# A nanobody against acylphosphatase, mutation by mutation

The starting design is a 124-residue nanobody that sits across a helix and the neighbouring strand of an acylphosphatase from Aerococcaceae. All structures and changes in binding described here are computed predictions, not measurements.

Target sequence: MTFQLIVSGRVQGVGYRYYVQSLADKYKIKGTVRNQSNGNVMIIAQTDYETLGQFISHLKIPQHRWMRIDNVNIEEIKLDKNYSDFRTIY

Starting design: QVQLVESGGGLVQAGGSLRLSCAASRYNLFNSSMAWFRRAPGKEREFVAAIIWIEASTYYADSVKGRFTISRDHAKNTVSLQMNSLRPEDTAVYYCAINRNSFNVGRQEEYVYWGQGTRVTVSA

Folding the sequences together gives this model.
Amino acid sequence: MTFQLIVSGRVQGVGYRYYVQSLADKYKIKGTVRNQSNGNVMIIAQTDYETLGQFISHLKIPQHRWMRIDNVNIEEIKLDKNYSDFRTIY
Amino acid sequence: QVQLVESGGGLVQAGGSLRLSCAASRYNLFNSSMAWFRRAPGKEREFVAAIIWIEASTYYADSVKGRFTISRDHAKNTVSLQMNSLRPEDTAVYYCAINRNSFNVGRQEEYVYWGQGTRVTVSA
């Protein structure tokens, strides 16, 4: 299954993509993470439902005082592509 | 239109058990939390339990911890409340509700869709 996560808050320029990459590696999630021009972070996660729930529970936790997560919007999407790893996209 | 349908209420003796169910129709719960609230006669509605849909993280009022268990079923779009060791003070109308997001799950003001309620009566 493929999910698109849109994370809003103070999530750019605060190490959030690095944290997301670390979590995805830990949970063996495939996909991507990238900043959006509107200040959000977009994550593509190819995983199962149970692993997604674990992933999101950690994604919502700010790692320091300059990081703030206001919302995580989840949408299941269809992609013809299967990722073989998890990559940070600049 | 979103519909919440509670079921499973009834009359039970103290010490007994009941299982409540709430099915949500025409609503995608991925981004949501669901909760049970209850209203005893002459009292204000109070929080009972909540579950964050995608995470399955659960939250309970102190008065029900260890006795009640909230769970959800993705396939049926249903939340359930298993109520064990019931007491007369658990007598109330039980309502299920949806919060559009997964934050502040114990706050009644955050819940935007409500069921009609199902009555639970616990006799001494």
């Amino acid at each position: 299954m493929t999910f698109q996560l849109i994370v809003s808050g103070r999530v750019q320029g605060v190490g959030y993509r690095y944290y997301v990459q670390s979590l995805a590696d830990k949970y063996k999630i495939k996909g991507t993470v990238r900043n959006q021009s509107n200040g959000n972070v977009m994550i593509i996660a190819q995983t199962d439902y149970e692993t997604l729930g674990q992933f999101i529970s950690h994604l919502k936790i700010p790692q320091h005082r300059w990081m703030r997560i206001d919302n995580v919007n989840i949408e299941e999407i269809k992609l013809d592509k299967n990722y073989s790893d998890f990559r940070t996209i600049y | 239109q979103v519909q919440l349908v509670e079921s499973g209420g009834g009359l039970v003796q103290a010490g007994g058990s009941l299982r409540l169910s709430c099915a949500a129709s025409r609503y995608n719960l991925f981004n949501s939390s669901m909760a049970w609230f209850r209203r005893a006669p002459g009292k204000e509605r109070e929080f009972v339990a909540a579950i964050i849909w995608i995470e399955a993280s659960t939250y309970y009022a102190d008065s029900v911890k260890g006795r009640f268990t909230i769970s959800r079923d993705h396939a049926k779009n249903t939340v359930s409340l298993q109520m064990n060791s019931l007491r007369p003070e658990d007598t109330a109308v039980y309502y299920c509700a949806i919060n559009r997001n997964s934050f502040n799950v114990g706050r009644q003001e955050e819940y935007v869709y409500w069921g009609q309620g199902t009555r639970v009566t616990v006799s001494a």

Residues are numbered sequentially along each chain, not by an antibody scheme. In the binder's CDR1, F30 rests against target F3, Y49 and I74, while N31 hydrogen-bonds to the backbone of I74. In CDR2, I54 nestles among target Y49, L52, I56 and I74, and E55 forms a salt bridge with target K60. CDR3 also reaches that lysine through S102 and F103, and framework H74 hydrogen-bonds to target Y49.

Every mutation is in the binder. Each variant is built on and compared with the reference, meaning the best design so far.

## CDR1 and CDR2 across the helix and strand

I52F, in CDR2, is predicted to weaken binding. The isoleucine only grazes target K60, yet with phenylalanine the complex has no reliable pose. The ring may be too bulky for this part of the loop.

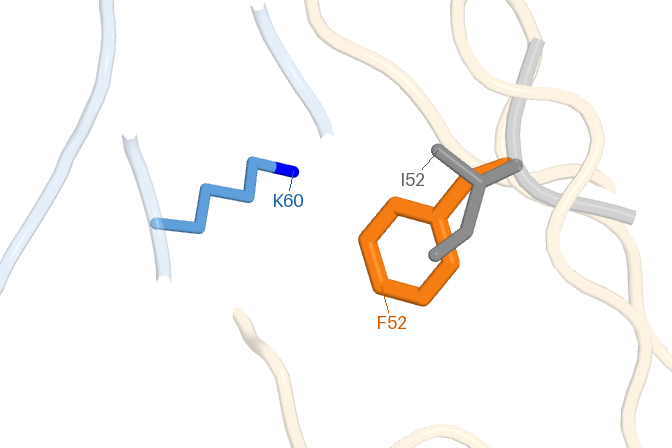
I52F beside target K60, with the old side chain in gray, the new one in orange and the target's residues in blue. Here and below, any dashes link polar atoms that lie close in one sampled model; the text counts only contacts that most of the models share.

F30V, in CDR1, is predicted to strengthen binding and becomes the reference. Valine keeps the contact with target I74 but gives up F3 and Y49. Lost contacts do not explain a gain, though the rigid ring may have fitted awkwardly.

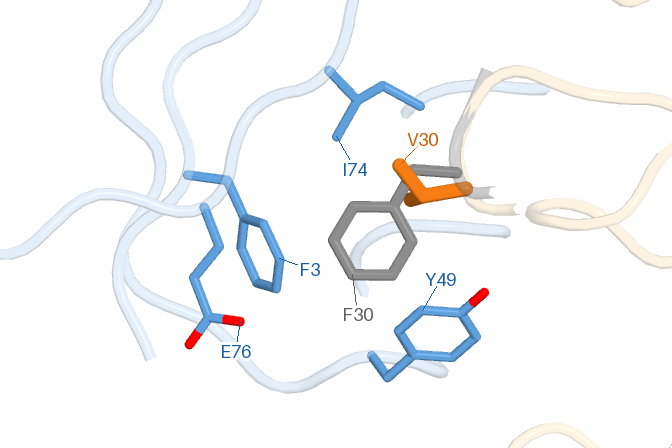
F30V with target F3, Y49, I74 and E76.

I54D, in CDR2, greatly weakens predicted binding. Isoleucine lies against target Y49, L52, I56 and I74, whereas the aspartate variant cannot be placed with confidence. Burying a charge in this hydrophobic patch is probably costly.

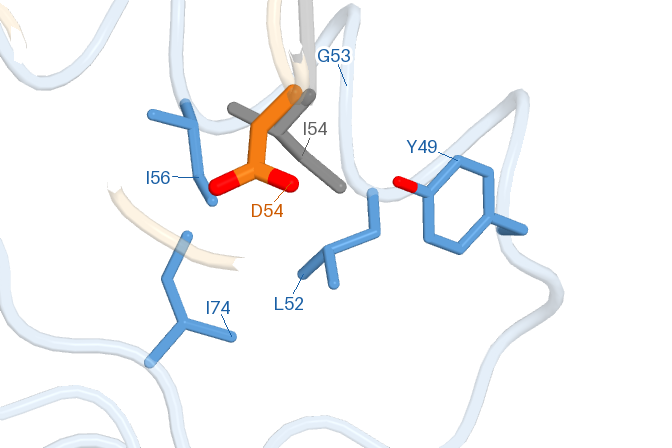
I54D laid onto the earlier design's pose, among target Y49, L52, I56 and I74.

With I54L, binding is predicted to weaken. Leucine still touches target Y49 and L52 and adds G53, but loses I56 and I74. Since the two side chains differ only in branching, shape seems to matter alongside hydrophobicity.

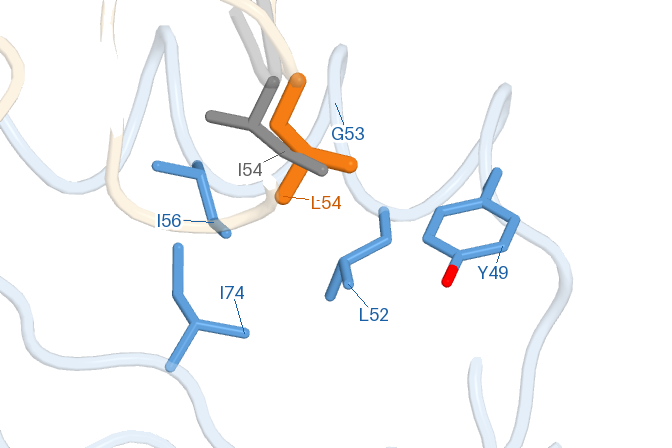
I54L among target Y49, L52, G53, I56 and I74.

N31I, in CDR1, is expected to weaken binding sharply. Asparagine both touches target I74 and hydrogen-bonds to its backbone. An isoleucine side chain cannot make that bond, which may be why no dependable pose emerges.

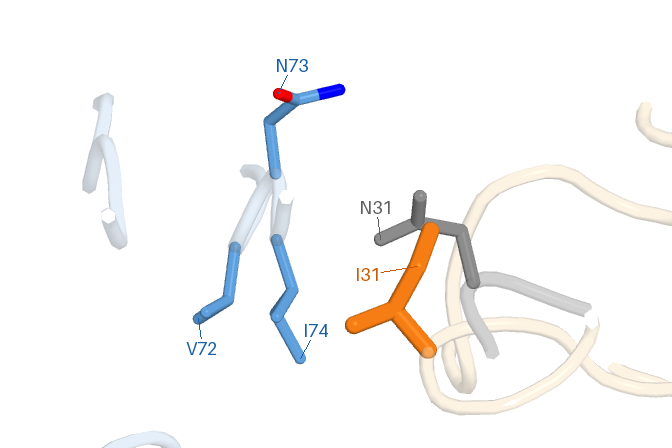
N31I beside target V72, N73 and I74.

For I54W, the prediction is much weaker binding. The isoleucine's fit between helix and strand gives way to an uncertain placement of the binder. Tryptophan is hydrophobic but probably too large for the space.

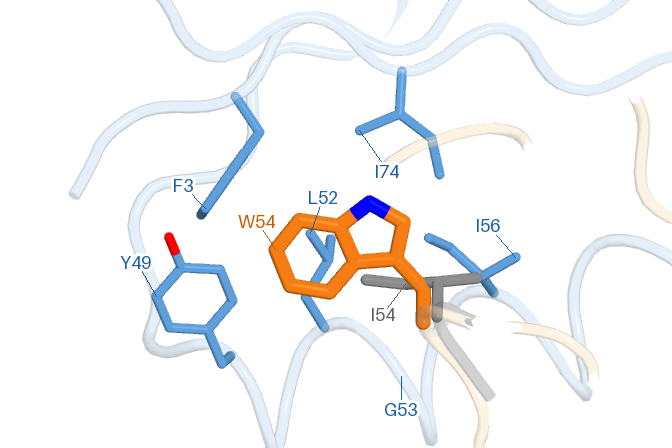
I54W with target F3, Y49, L52, I56 and I74.

N31D is predicted to weaken binding severely. Aspartate is close to asparagine in shape, yet yields no convincing pose. It lacks the amide NH2, which suggests that N31 donates its hydrogen bond to the backbone carbonyl of target I74.

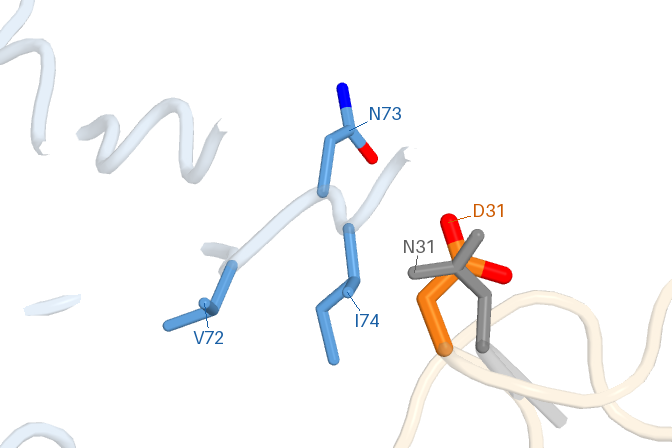
N31D next to target V72, N73 and I74.

V30L strengthens predicted binding and is carried forward. Valine contacts target I74, while leucine holds that contact and regains Y49. Its extra length appears to span strand and helix without the bulk of a ring.

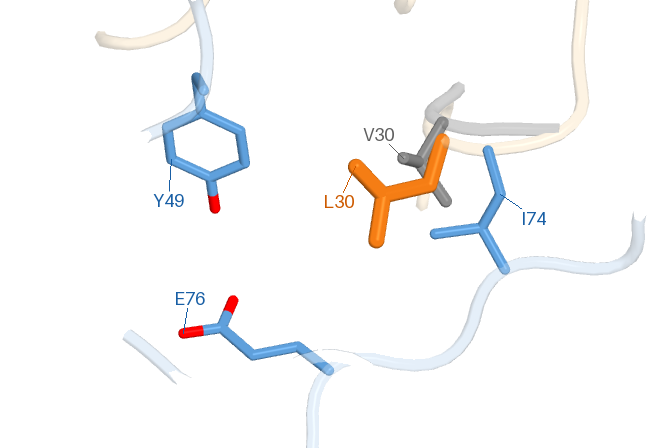
V30L with target Y49, I74 and E76.

## The CDR3 loop

N101G leaves predicted binding essentially unchanged, so the reference keeps N101. Neither asparagine nor glycine makes a lasting contact with the target, consistent with a position that contributes little to the interface.

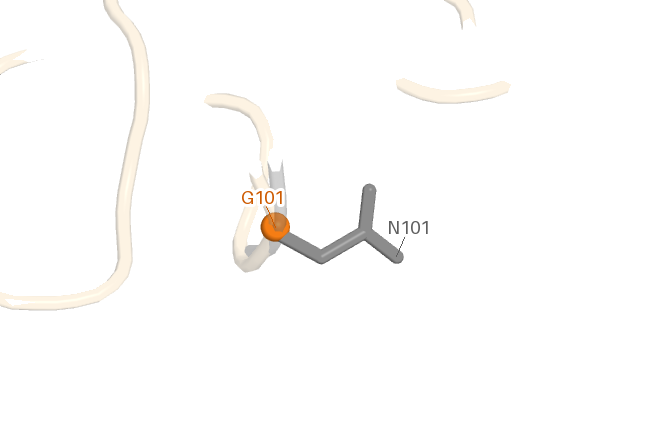
N101G, with no target residue close enough to be drawn.

## Around target I74

N31I, now in the design carrying L30, is predicted to weaken binding greatly. The side chain that bonds to the backbone of target I74 is gone, and the pose is again unreliable. Leucine next door evidently does not compensate.

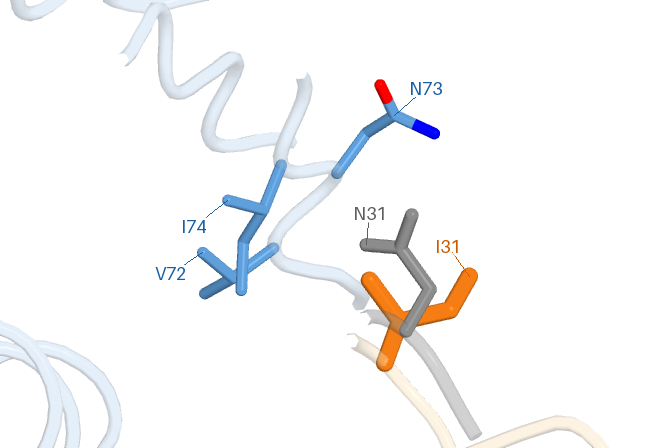
N31I with target V72, N73 and I74.

I54Q brings a large drop in modelled binding. In the current reference, I54 touches target L52, I56 and I74. Glutamine loses L52, keeps the others, and hydrogen-bonds to target K60 and the backbone of V72. Elsewhere, the backbone of binder W53 gains a bond to target Y49, while binder H74 loses its bond to Y49 and binder S102 its bond to K60. The new hydrogen bonds apparently cannot repay those losses and the cost of a polar group in a hydrophobic site.

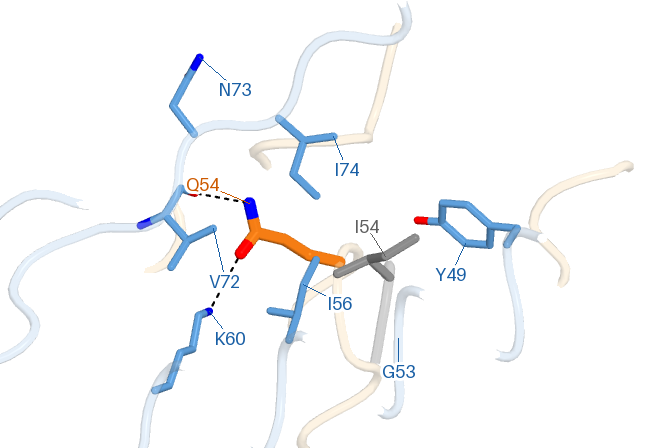
I54Q among target Y49, I56, K60, V72 and I74.

I54N is predicted to weaken binding drastically. The isoleucine's contacts with target L52, I56 and I74 give way to a poorly defined complex. A short amide is probably a poor match for these nonpolar side chains.

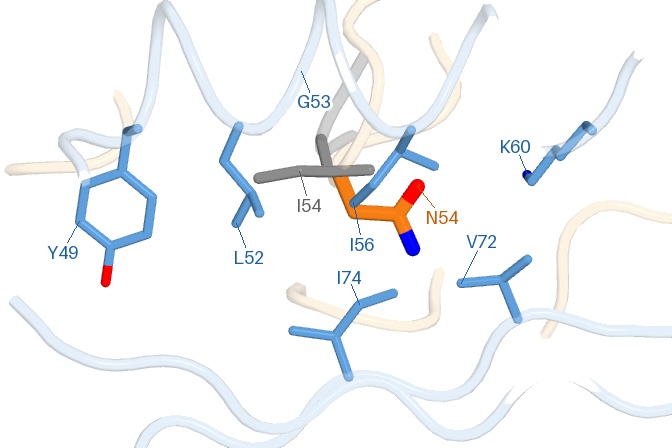
I54N among target Y49, L52, I56, K60 and I74.

With N31L, binding is expected to be far weaker. Leucine is about the size of asparagine but offers no side-chain hydrogen bond to target I74, and no trustworthy pose results. Together with isoleucine and aspartate, it points to a need for the amide itself.

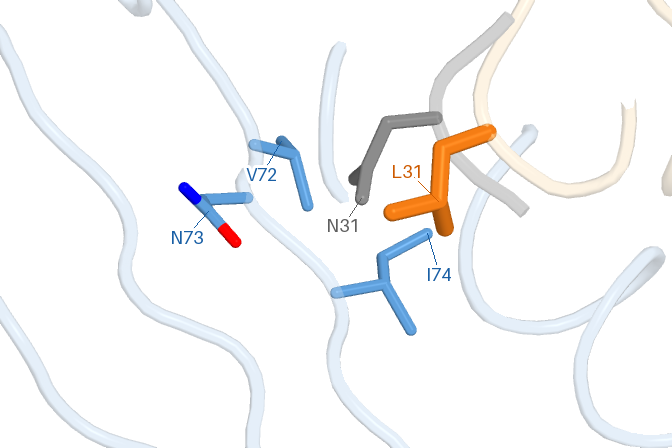
N31L beside target V72, N73 and I74.

## Along the helix, between target Y49 and K60

E55R, in CDR2, is predicted to weaken binding by a wide margin. Glutamate lies against target S57 and pairs with K60, whereas arginine leaves the binder's placement uncertain. Reversing the charge likely turns attraction to the lysine into repulsion.

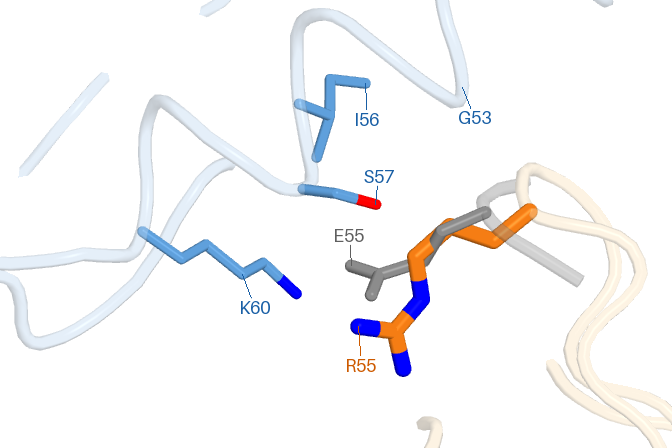
E55R with target G53, I56, S57 and K60.

L30M weakens computed binding. Methionine keeps target I74 but trades Y49 for F3. With valine preferred to phenylalanine, and leucine to both valine and methionine, the position seems to suit a branched aliphatic side chain, ideally one that reaches Y49.

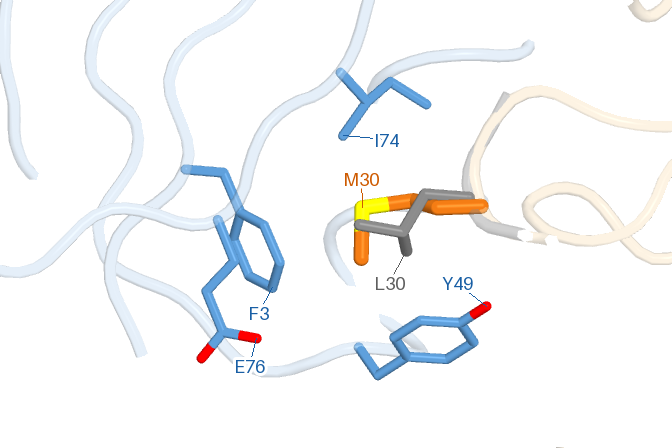
L30M with target F3, Y49, I74 and E76.

S102L, in CDR3, is predicted to strengthen binding and joins the reference. Serine hydrogen-bonds to target K60, and leucine does so through its backbone, so the hydroxyl appears dispensable. Binder W53 also gains a hydrogen bond to target Y49, and binder F103 settles against K60. The benefit may therefore come from a small adjustment across the interface.

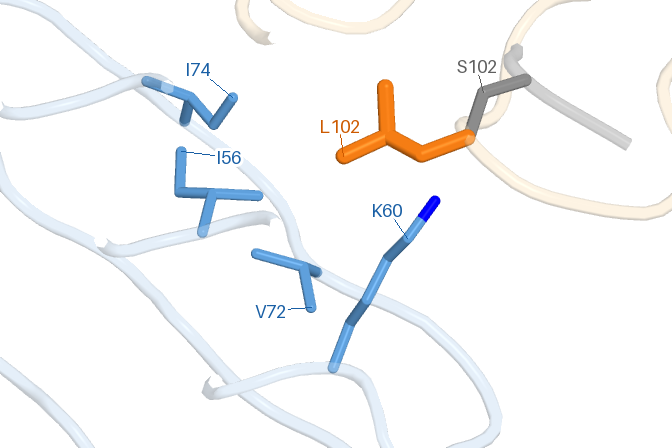
S102L with target I56, K60, V72 and I74.

I52N greatly weakens predicted binding. Both residues only brush target K60, so direct contact explains little. Binder E55 picks up target I56, but binder W53 loses its bond to target Y49. Given the phenylalanine result, isoleucine may help hold CDR2 in shape.

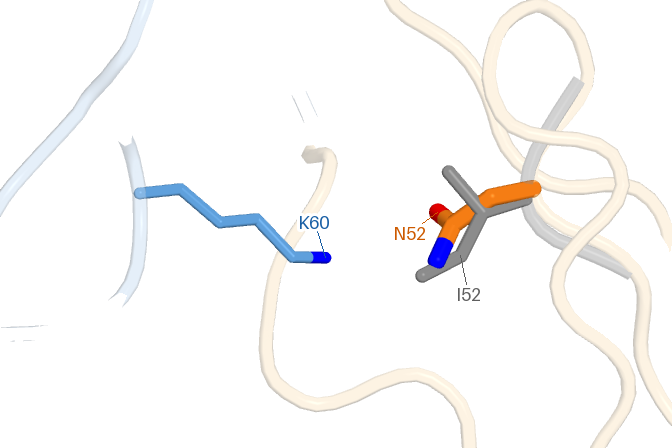
I52N beside target K60.

## The interface as a whole

The best design is F30L/S102L relative to the start, with position 30 reached by way of valine. It is predicted to bind far more strongly than the starting design, and its interface is modelled with confidence.

Final design: QVQLVESGGGLVQAGGSLRLSCAASRYNLLNSSMAWFRRAPGKEREFVAAIIWIEASTYYADSVKGRFTISRDHAKNTVSLQMNSLRPEDTAVYYCAINRNLFNVGRQEEYVYWGQGTRVTVSA

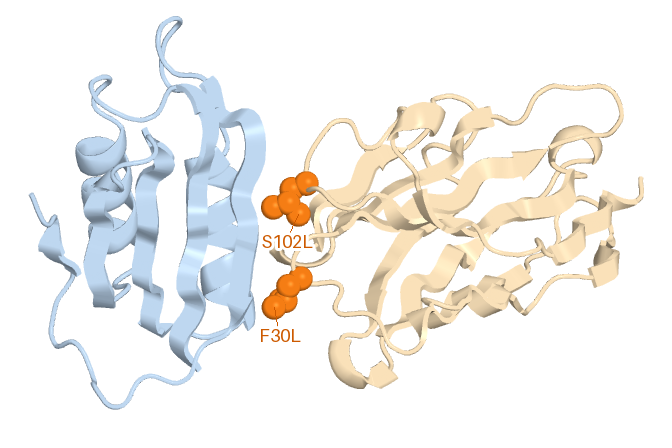
The final complex, with the target in pale blue, the binder in pale orange and the side chains of F30L/S102L as orange spheres.

The predictions favor a binder that covers the target's hydrophobic patch with well-fitted aliphatic side chains: isoleucine at 54 against target Y49, L52, I56 and I74, and leucine at 30 against Y49 and I74. Around these they favor specific polar partners, with asparagine at 31 for the backbone of target I74 and glutamate at 55 for target K60. Leucine is preferred to serine at 102, and isoleucine is best kept at 52. Binder W53 and H74 bond to target Y49, and binder F103 covers target K60, I69 and N71, though no variant tests these positions.

The predictions disfavor polar, charged, oversized or differently branched residues at 54, loss of the amide at 31, a positive charge at 55, phenylalanine or methionine at 30, and phenylalanine or asparagine at 52.